Engineer: This site on a response regulator transcription factor mixes aromatic and aliphatic side chains with polar and charged groups. How does a 64-residue helical minibinder cover the greasy parts while satisfying the polar ones?

The target: MKDFNILIVEDDISSAENLKKILVQQGARVSLNHTGEHVLEQLTDVHLILLDIMLPYDDGLSIADYIHQHVDIPIIFLTARNDMDSKITGLRAGDDYITKPFHPTELISRINNILGRFYDKTQTTLFNLTIDPYKFEVFDKEDNEIQFTKIEKRLFFYLFSNIGSTLTKEQILQYVWPDGDTYDNSLNVYIKKIRQKINDHDNMIISTIHGIGYRMNAHEK

The starting binder: SLARIPFRLQKRQALEELVRLSKKTGSEETRRRLYEAFLEAFAEPSPGAQLDFQAAARRILAEQ

Here is the predicted structure of the unmutated complex.
């Protein structure tokens, strides 16, 4: 589970901290939420959620439904044995559960299995590039990771998420620099740097739409 | 095709935008309107869903 971001939603602080230690030792980044409140604010880069069904003010299944309305993130439910019959019948395909008490090795195995099912097959090919849209990684034809700066990565993936659509200069500036902390000349420079790094010397992957903005093309026109 | 992956990325990018914008406004009403705009834009898969959300968010913030 190295480099995956995991959110633990668990009201027992001691149990949550213990789970966090175990998962951090496996290479994960871990965030905690002890109430189930304001959970959307924590999900922007989360890959998997451990969710206790029995939370103090909300039903964990209701929180899961709320999360799934907004994002497609896998959930592993932490259940007591006596909750299994009525509460877990609402599980979605791709979600899982684990019954308390559990061994750490069982939890680790379930996490790795569900991360593999959700994320190992999401890589896609764009021209000669391999793209991992959930880890924000781009590989060249020799399977070497292309090293983007933070801004270059944000710009590349904004173009990629809108592939086939012309993004205006204003749309790009507002998304990539939301606080207005860049100037018009910077966008052209970043596009040039990205084109050089992906070997897009003929502007085939990223087209300039003169007077308007830029478009990332799917390989075929 | 690439249709499903771009939509999922758009939704995650727009959620980041929603969270960021919600922290900057002091108005509970504006936060509620931003949230409703997000739900409306992503109710059905659409190639322009994120752009629709961004346009709606811009209008909402201009009105406060």
């Amino acid at each position: 589970m190295k480099d995956f971001n995991i959110l633990i939603v668990e009201d027992d602080i001691s149990s949550a901290e213990n789970l966090k230690k175990i998962l951090v030792q496996q290479g994960a980044r871990v965030s905690l939420n002890h109430t189930g409140e304001h959970v959307l604010e924590q999900l922007t880069d989360v890959h998997l959620i451990l969710l206790d069904i029995m939370l103090p003010y909300d039903d964990g299944l209701s929180i899961a439904d709320y999360i799934h309305q907004h994002v497609d993130i896998p959930i592993i439910f932490l259940t007591a044995r006596n909750d299994m019959d009525s509460k877990i019948t609402g599980l979605r395909a791709g979600d899982d559960y684990i019954t308390k008490p559990f061994h750490p090795t069982e939890l680790i195995s379930r996490i790795n299995n569900i991360l593999g099912r959700f994320y190992d097959k999401t890589q896609t090919t764009l021209f000669n590039l391999t793209i991992d849209p959930y880890k924000f990684e781009v590989f060249d034809k020799e399977d070497n990771e292309i090293q983007f700066t933070k801004i270059e990565k944000r710009l590349f993936f904004y173009l990629f998420s809108n592939i086939g659509s012309t993004l205006t200069k204003e749309q790009i500036l507002q998304y990539v620099w939301p606080d207005g902390d860049t100037y018009d000349n910077s966008l052209n420079v970043y596009i040039k740097k990205i084109r050089q790094k992906i070997n897009d010397h003929d502007n085939m992957i990223i087209s300039t739409i003169h007077g308007i903005g830029y478009r990332m093309n799917a390989h075929e026109k | 095709s690439l249709a499903r992956i771009p939509f999922r990325l758009q939704k995650r990018q727009a959620l980041e935008e929603l969270v960021r914008l919600s922290k900057k406004t002091g108005s509970e009403e504006t936060r509620r309107r931003l949230y409703e705009a997000f739900l409306e834009a992503f109710a059905e898969p659409s190639p322009g869903a994120q752009l629709d959300f961004q346009a709606a968010a811009r209008r909402i913030l201009a009105e406060q």

Analyst: Its first helix runs across the site, the second sits against the target's His70, and the third meets the region around the target's Tyr158. All structures and binding outcomes here are computed predictions, not assay measurements. Each mutant is made from, and compared with, the best design so far, the incumbent.

Engineer: In which direction does R12E push binding?

Analyst: Sharply downward, in the prediction. The binder's Arg12 hydrogen-bonds to the backbone of the target's Val46 and leans on its Ile73. The mutant cannot be placed reliably. Glutamate reverses the charge and cannot donate a hydrogen bond, which may explain the loss.

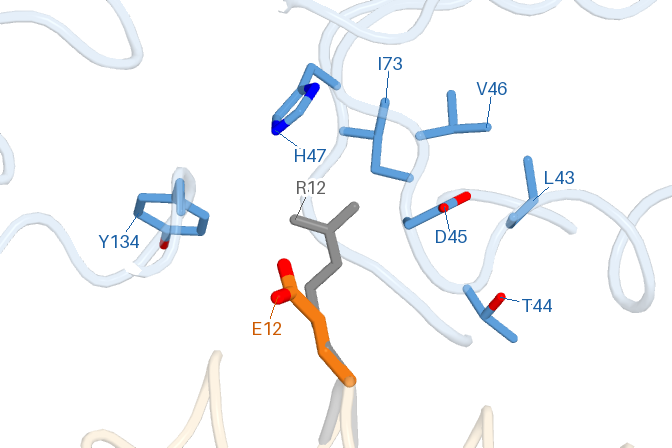
R12E overlaid on the incumbent's pose near Asp45, Val46 and Ile73, with the old side chain gray, the new one orange and target residues blue. The close-ups each come from a single predicted structure, whose polar contacts are dashed; the discussion ignores those that don't recur across predictions.

Engineer: Does L2A give the target a stronger partner than the incumbent?

Analyst: No, a much weaker one is predicted. The binder's Leu2, at the start of the first helix, rests on Thr124 in a target strand. With alanine, no dependable complex emerges. Lost nonpolar surface may matter, though that modest contact hardly explains so large a drop.

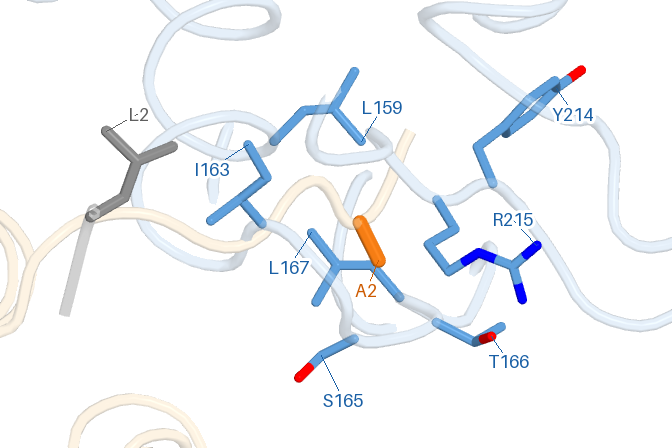
L2A overlaid on the incumbent's pose, with the target's Leu159, Ile163 and Leu167.

Engineer: Tell me whether K11Q gains or loses affinity.

Analyst: It loses much of its predicted affinity. The binder's Lys11 lies against the target's His70, while the glutamine mutant has no settled placement. Lysine's reach or its positive charge could be what is missed.

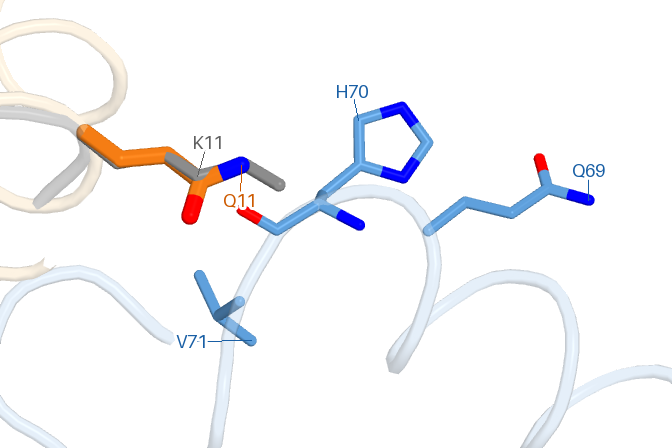
K11Q overlaid on the incumbent's pose, beside the target's Gln69, His70 and Val71.

Engineer: What's the likely effect of Q50R?

Analyst: A predicted loss in binding. Gln50, on the binder's third helix, touches the target's Tyr158 and hydrogen-bonds to its Asn162. Arginine bonds to Tyr158 instead, and the binder's Gln54 loses its own bond to that tyrosine. The longer side chain seems to disrupt a polar network.

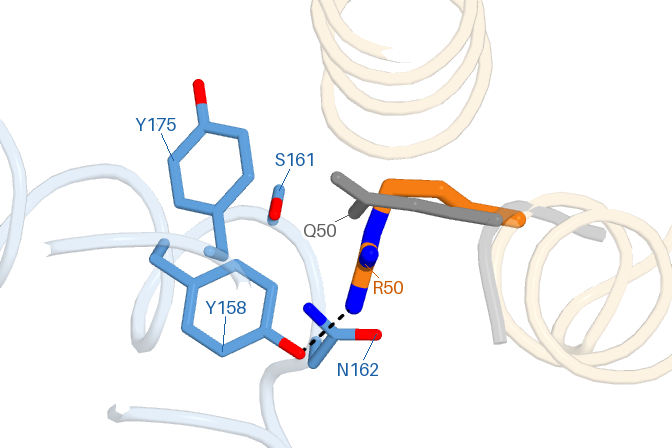
Q50R with the target's Tyr158, Ser161 and Asn162.

Engineer: Does L9A hold the target more tightly?

Analyst: Seemingly not; its predicted grip loosens greatly, and its position becomes uncertain. The binder's Leu9 nestles against the target's Phe136, Phe160 and Ser161. A lone methyl group probably leaves this aromatic patch underfilled.

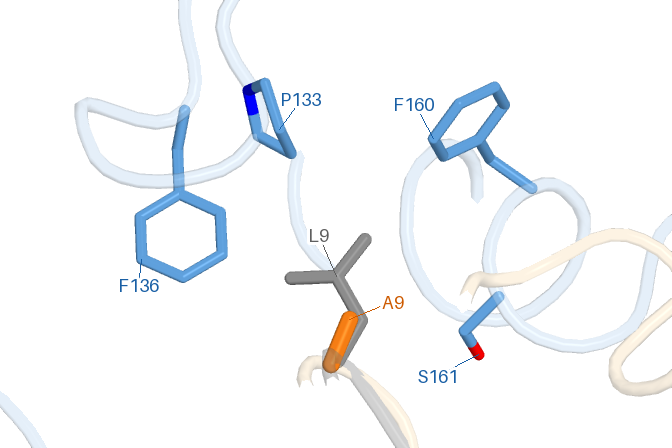
L9A overlaid on the incumbent's pose, near the target's Phe136, Phe160 and Ser161.

Engineer: With I5T, would the binder hold on more firmly?

Analyst: No, far less firmly, as modelled. The binder's Ile5 covers the target's Thr124, Pro133 and Phe160, and the mutant yields no trustworthy arrangement. Threonine is smaller and carries a hydroxyl, presumably a poor match for this largely nonpolar surface.

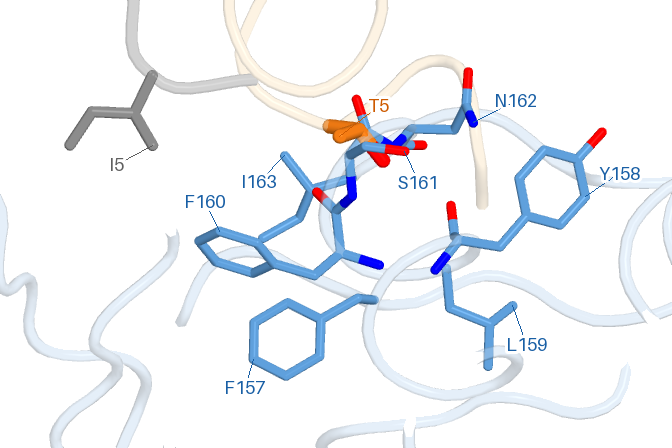
I5T overlaid on the incumbent's pose, with the target's Phe157, Phe160 and Ile163.

Engineer: Which way does L51F move binding?

Analyst: Steeply down, by prediction. Leu51, on the binder's third helix, meets the target's Leu167. With phenylalanine, the binder finds no convincing seat. Both are hydrophobic, so the rigid ring's size or shape is the likelier problem.

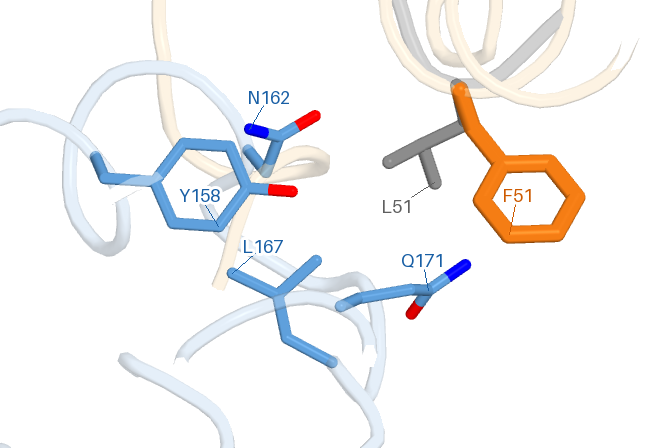
L51F overlaid on the incumbent's pose, near the target's Asn162, Leu167 and Gln171.

Engineer: Could you check whether Q10F makes a stronger partner?

Analyst: It is predicted to make a far weaker one. The binder's Gln10 touches the target's Ser161 and hydrogen-bonds to its backbone. Phenylalanine keeps the contact but cannot make the bond, suggesting that covering this spot is not enough.

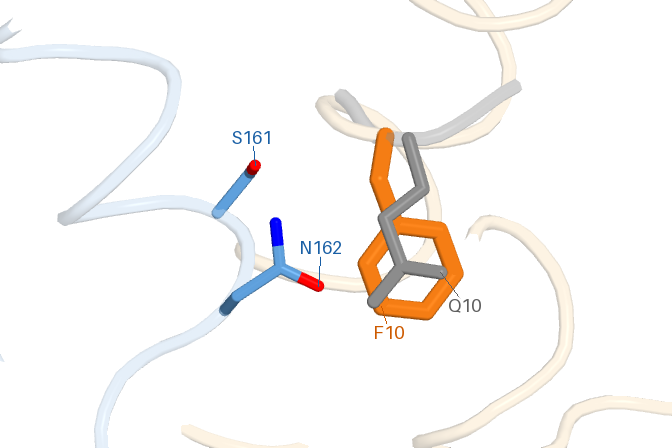
Q10F beside the target's Ser161 and Asn162.

Engineer: Does Q50S gain or lose affinity?

Analyst: It loses predicted affinity. Serine only grazes the target's Asn162, giving up glutamine's hydrogen bond there and its contact with the target's Tyr158. The binder's Gln54 again loses its bond to Tyr158. Serine is polar but apparently too short.

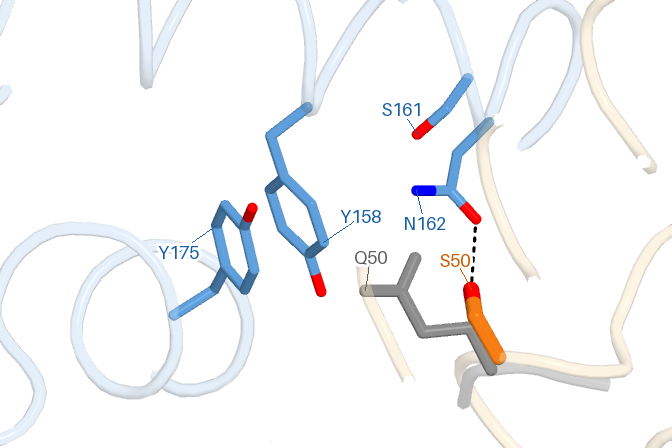
Q50S with the target's Tyr158, Ser161 and Asn162.

Engineer: What should we expect from F38H?

Analyst: A large predicted gain, so this mutant becomes the incumbent. Phe38, on the binder's second helix, simply lies against the target's His70. Histidine keeps that contact and adds a hydrogen bond, so a polar ring seems the better match. The binder's Lys11 also gains a salt bridge to the target's Asp72, and the binder's Tyr35 reaches the target's Leu40. Both may contribute.

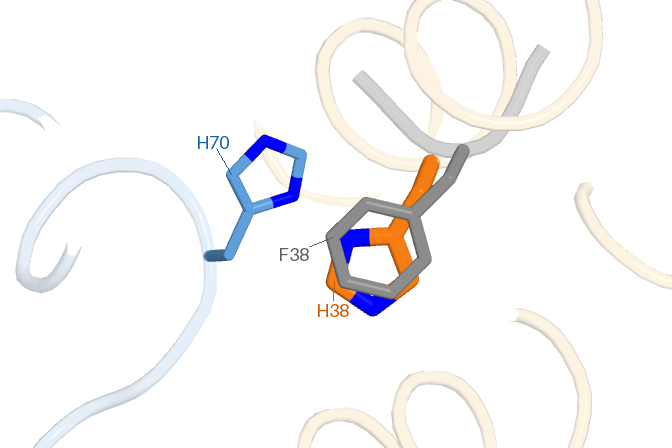
F38H next to the target's His70.

Engineer: Does adding Q50M tighten the hold?

Analyst: Seemingly not; the modelled grip is much looser, with no reliable placement. Methionine is close to glutamine in size but lacks the amide that bonds to the target's Asn162. Taken with arginine and serine, this suggests that the binder's position 50 needs both the right reach and the right polar group.

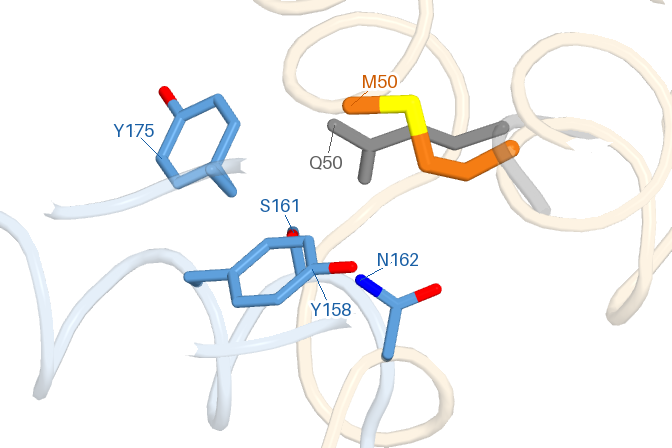
Q50M overlaid on the incumbent's pose, near the target's Tyr158 and Asn162.

Engineer: Would Q13L make the binder hold more firmly?

Analyst: No, less firmly, in the prediction. The binder's Gln13 hydrogen-bonds to the target's Ser161 and Phe157 backbone, and touches its Tyr175. Leucine trades these for contact with the target's Phe136, and the binder's Arg12 slips off the target's Ile73. New contacts elsewhere, including a bond from the binder's Gln50 to Ser161, apparently do not compensate.

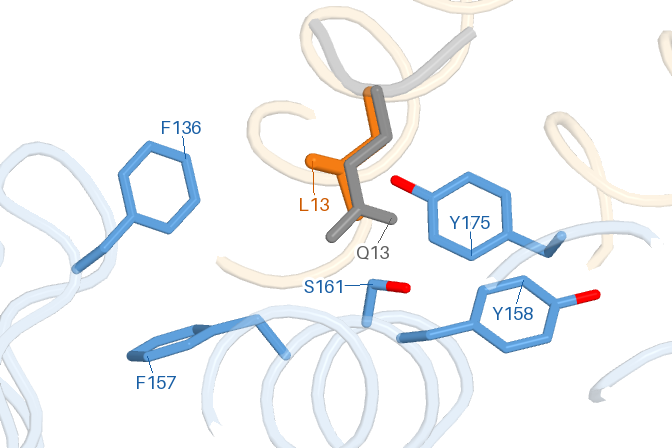
Q13L among the target's Phe136, Phe157, Ser161 and Tyr175.

Engineer: Where does L15W push binding?

Analyst: Far downward, as computed. The binder's Leu15 fits against the target's Leu43 and Val71. Tryptophan keeps Val71, touches the target's His70 and Leu40, and bonds to the Leu40 backbone. But the binder's Lys11 loses its His70 contact and salt bridge, its Tyr35 leaves Leu40, and its Glu16 ends up near the target's like-charged Asp45. The bulky ring probably displaces its neighbors.

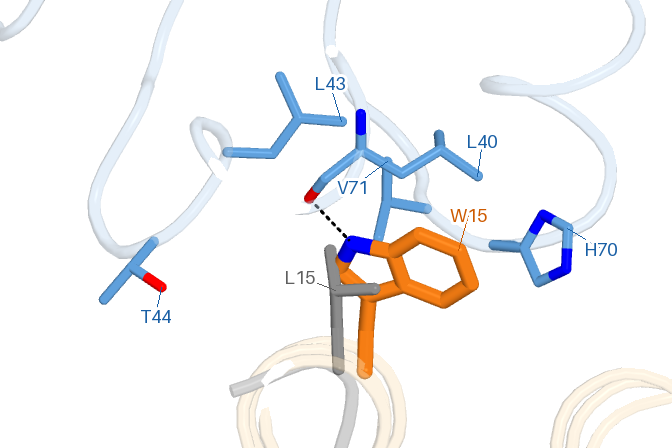
L15W with the target's Leu40, Leu43, His70 and Val71.

Engineer: Is L9F a stronger partner than the incumbent?

Analyst: No, a much weaker one, by prediction. Phenylalanine keeps leucine's contacts and adds the target's Pro133 and Phe157. Despite some gains elsewhere, the binder's Leu2, Ile5 and Pro6 lose touch with the target's Phe160, Pro133 and Ile163, respectively. The ring may pry the start of the helix away. Since alanine also loses, leucine's size looks well matched.

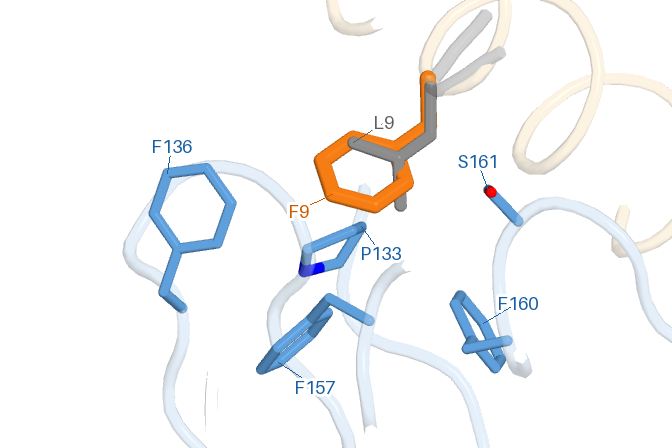
L9F among the target's Pro133, Phe136, Phe157 and Phe160.

Engineer: Tell me whether I5L gains or loses affinity.

Analyst: Neither; predicted affinity is about the same, and the incumbent stays. Leucine keeps isoleucine's contacts and adds the target's Tyr134. Neighboring contacts shuffle, with the binder's Leu9 trading the target's Phe136 for Pro133. Given the threonine result, nonpolar bulk seems to matter more here than branching.

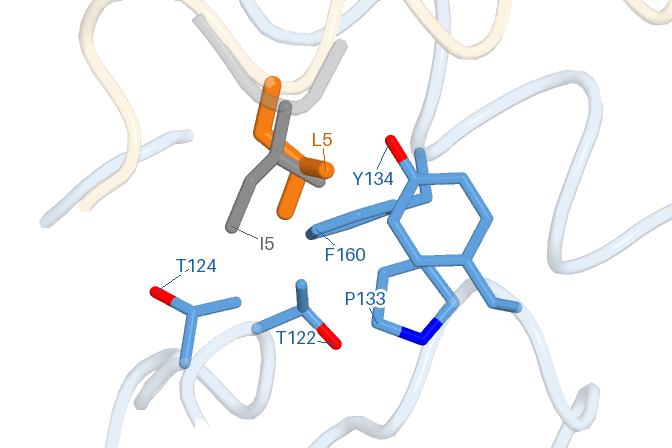
I5L near the target's Thr124, Pro133, Tyr134 and Phe160.

Engineer: What's the likely effect of P6L?

Analyst: A predicted gain, and the mutation is kept. The binder's Pro6 touches the target's Ser161 and Ile163, and leucine extends to its Phe160 as well. The binder's Leu2 and Ile5 give up Phe160, and Ile5 also leaves the target's Thr124, while the binder's Arg12 and Leu51 pick up the target's Thr44 and Asn162, respectively. Leucine may cover the hydrophobic patch better, and it generally suits a helix better than proline.

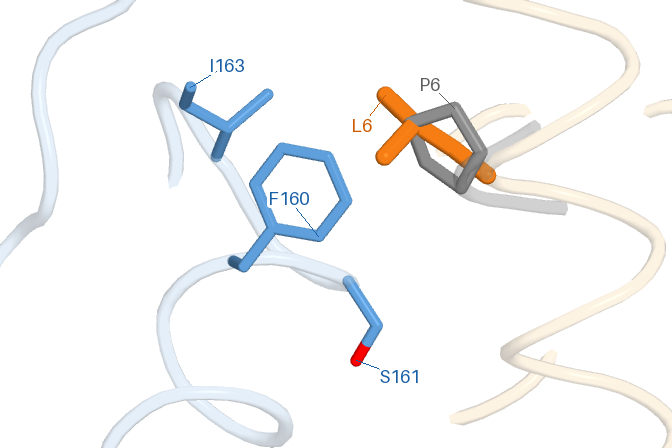
P6L with the target's Phe160, Ser161 and Ile163.

Engineer: Which design comes out best overall?

Analyst: The one carrying F38H and P6L. It is predicted to bind far better than the start, with a confidently modelled interface.

Its sequence: SLARILFRLQKRQALEELVRLSKKTGSEETRRRLYEAHLEAFAEPSPGAQLDFQAAARRILAEQ

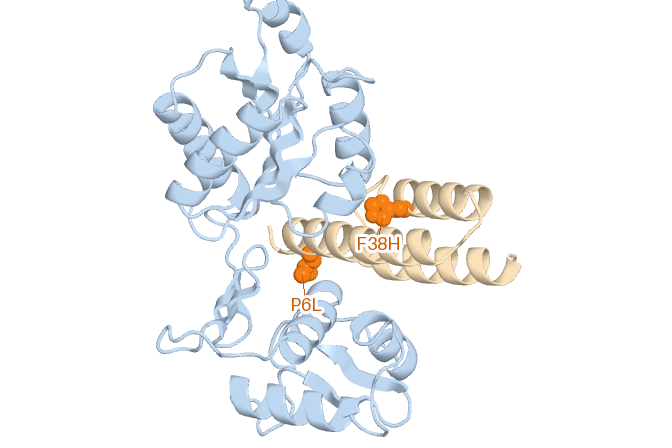
The whole final complex, with the target pale blue, the binder pale orange and the P6L and F38H side chains as orange spheres.

Engineer: So what does this target want from a binder?

Analyst: The predictions favor medium-sized aliphatic side chains on its nonpolar patches. That means leucine at binder positions 2, 6 and 9 and isoleucine or leucine at 5, along the surface formed by the target's Thr124, Pro133, Phe136 and Phe160. Leucine is also favored at binder positions 15 and 51.

For the polar groups, they favor the binder's Gln10 and Gln13 around the target's Ser161, and its Gln50 at the target's Asn162. They also favor the binder's Arg12 at the target's Val46 backbone, its Lys11 by the target's Asp72, and its His38 against the target's His70.

They argue against shrinking the binder's hydrophobic anchors, putting aromatic rings at positions 9, 15 or 51, replacing those glutamines with nonpolar residues, and removing the positive charge at 11 or 12.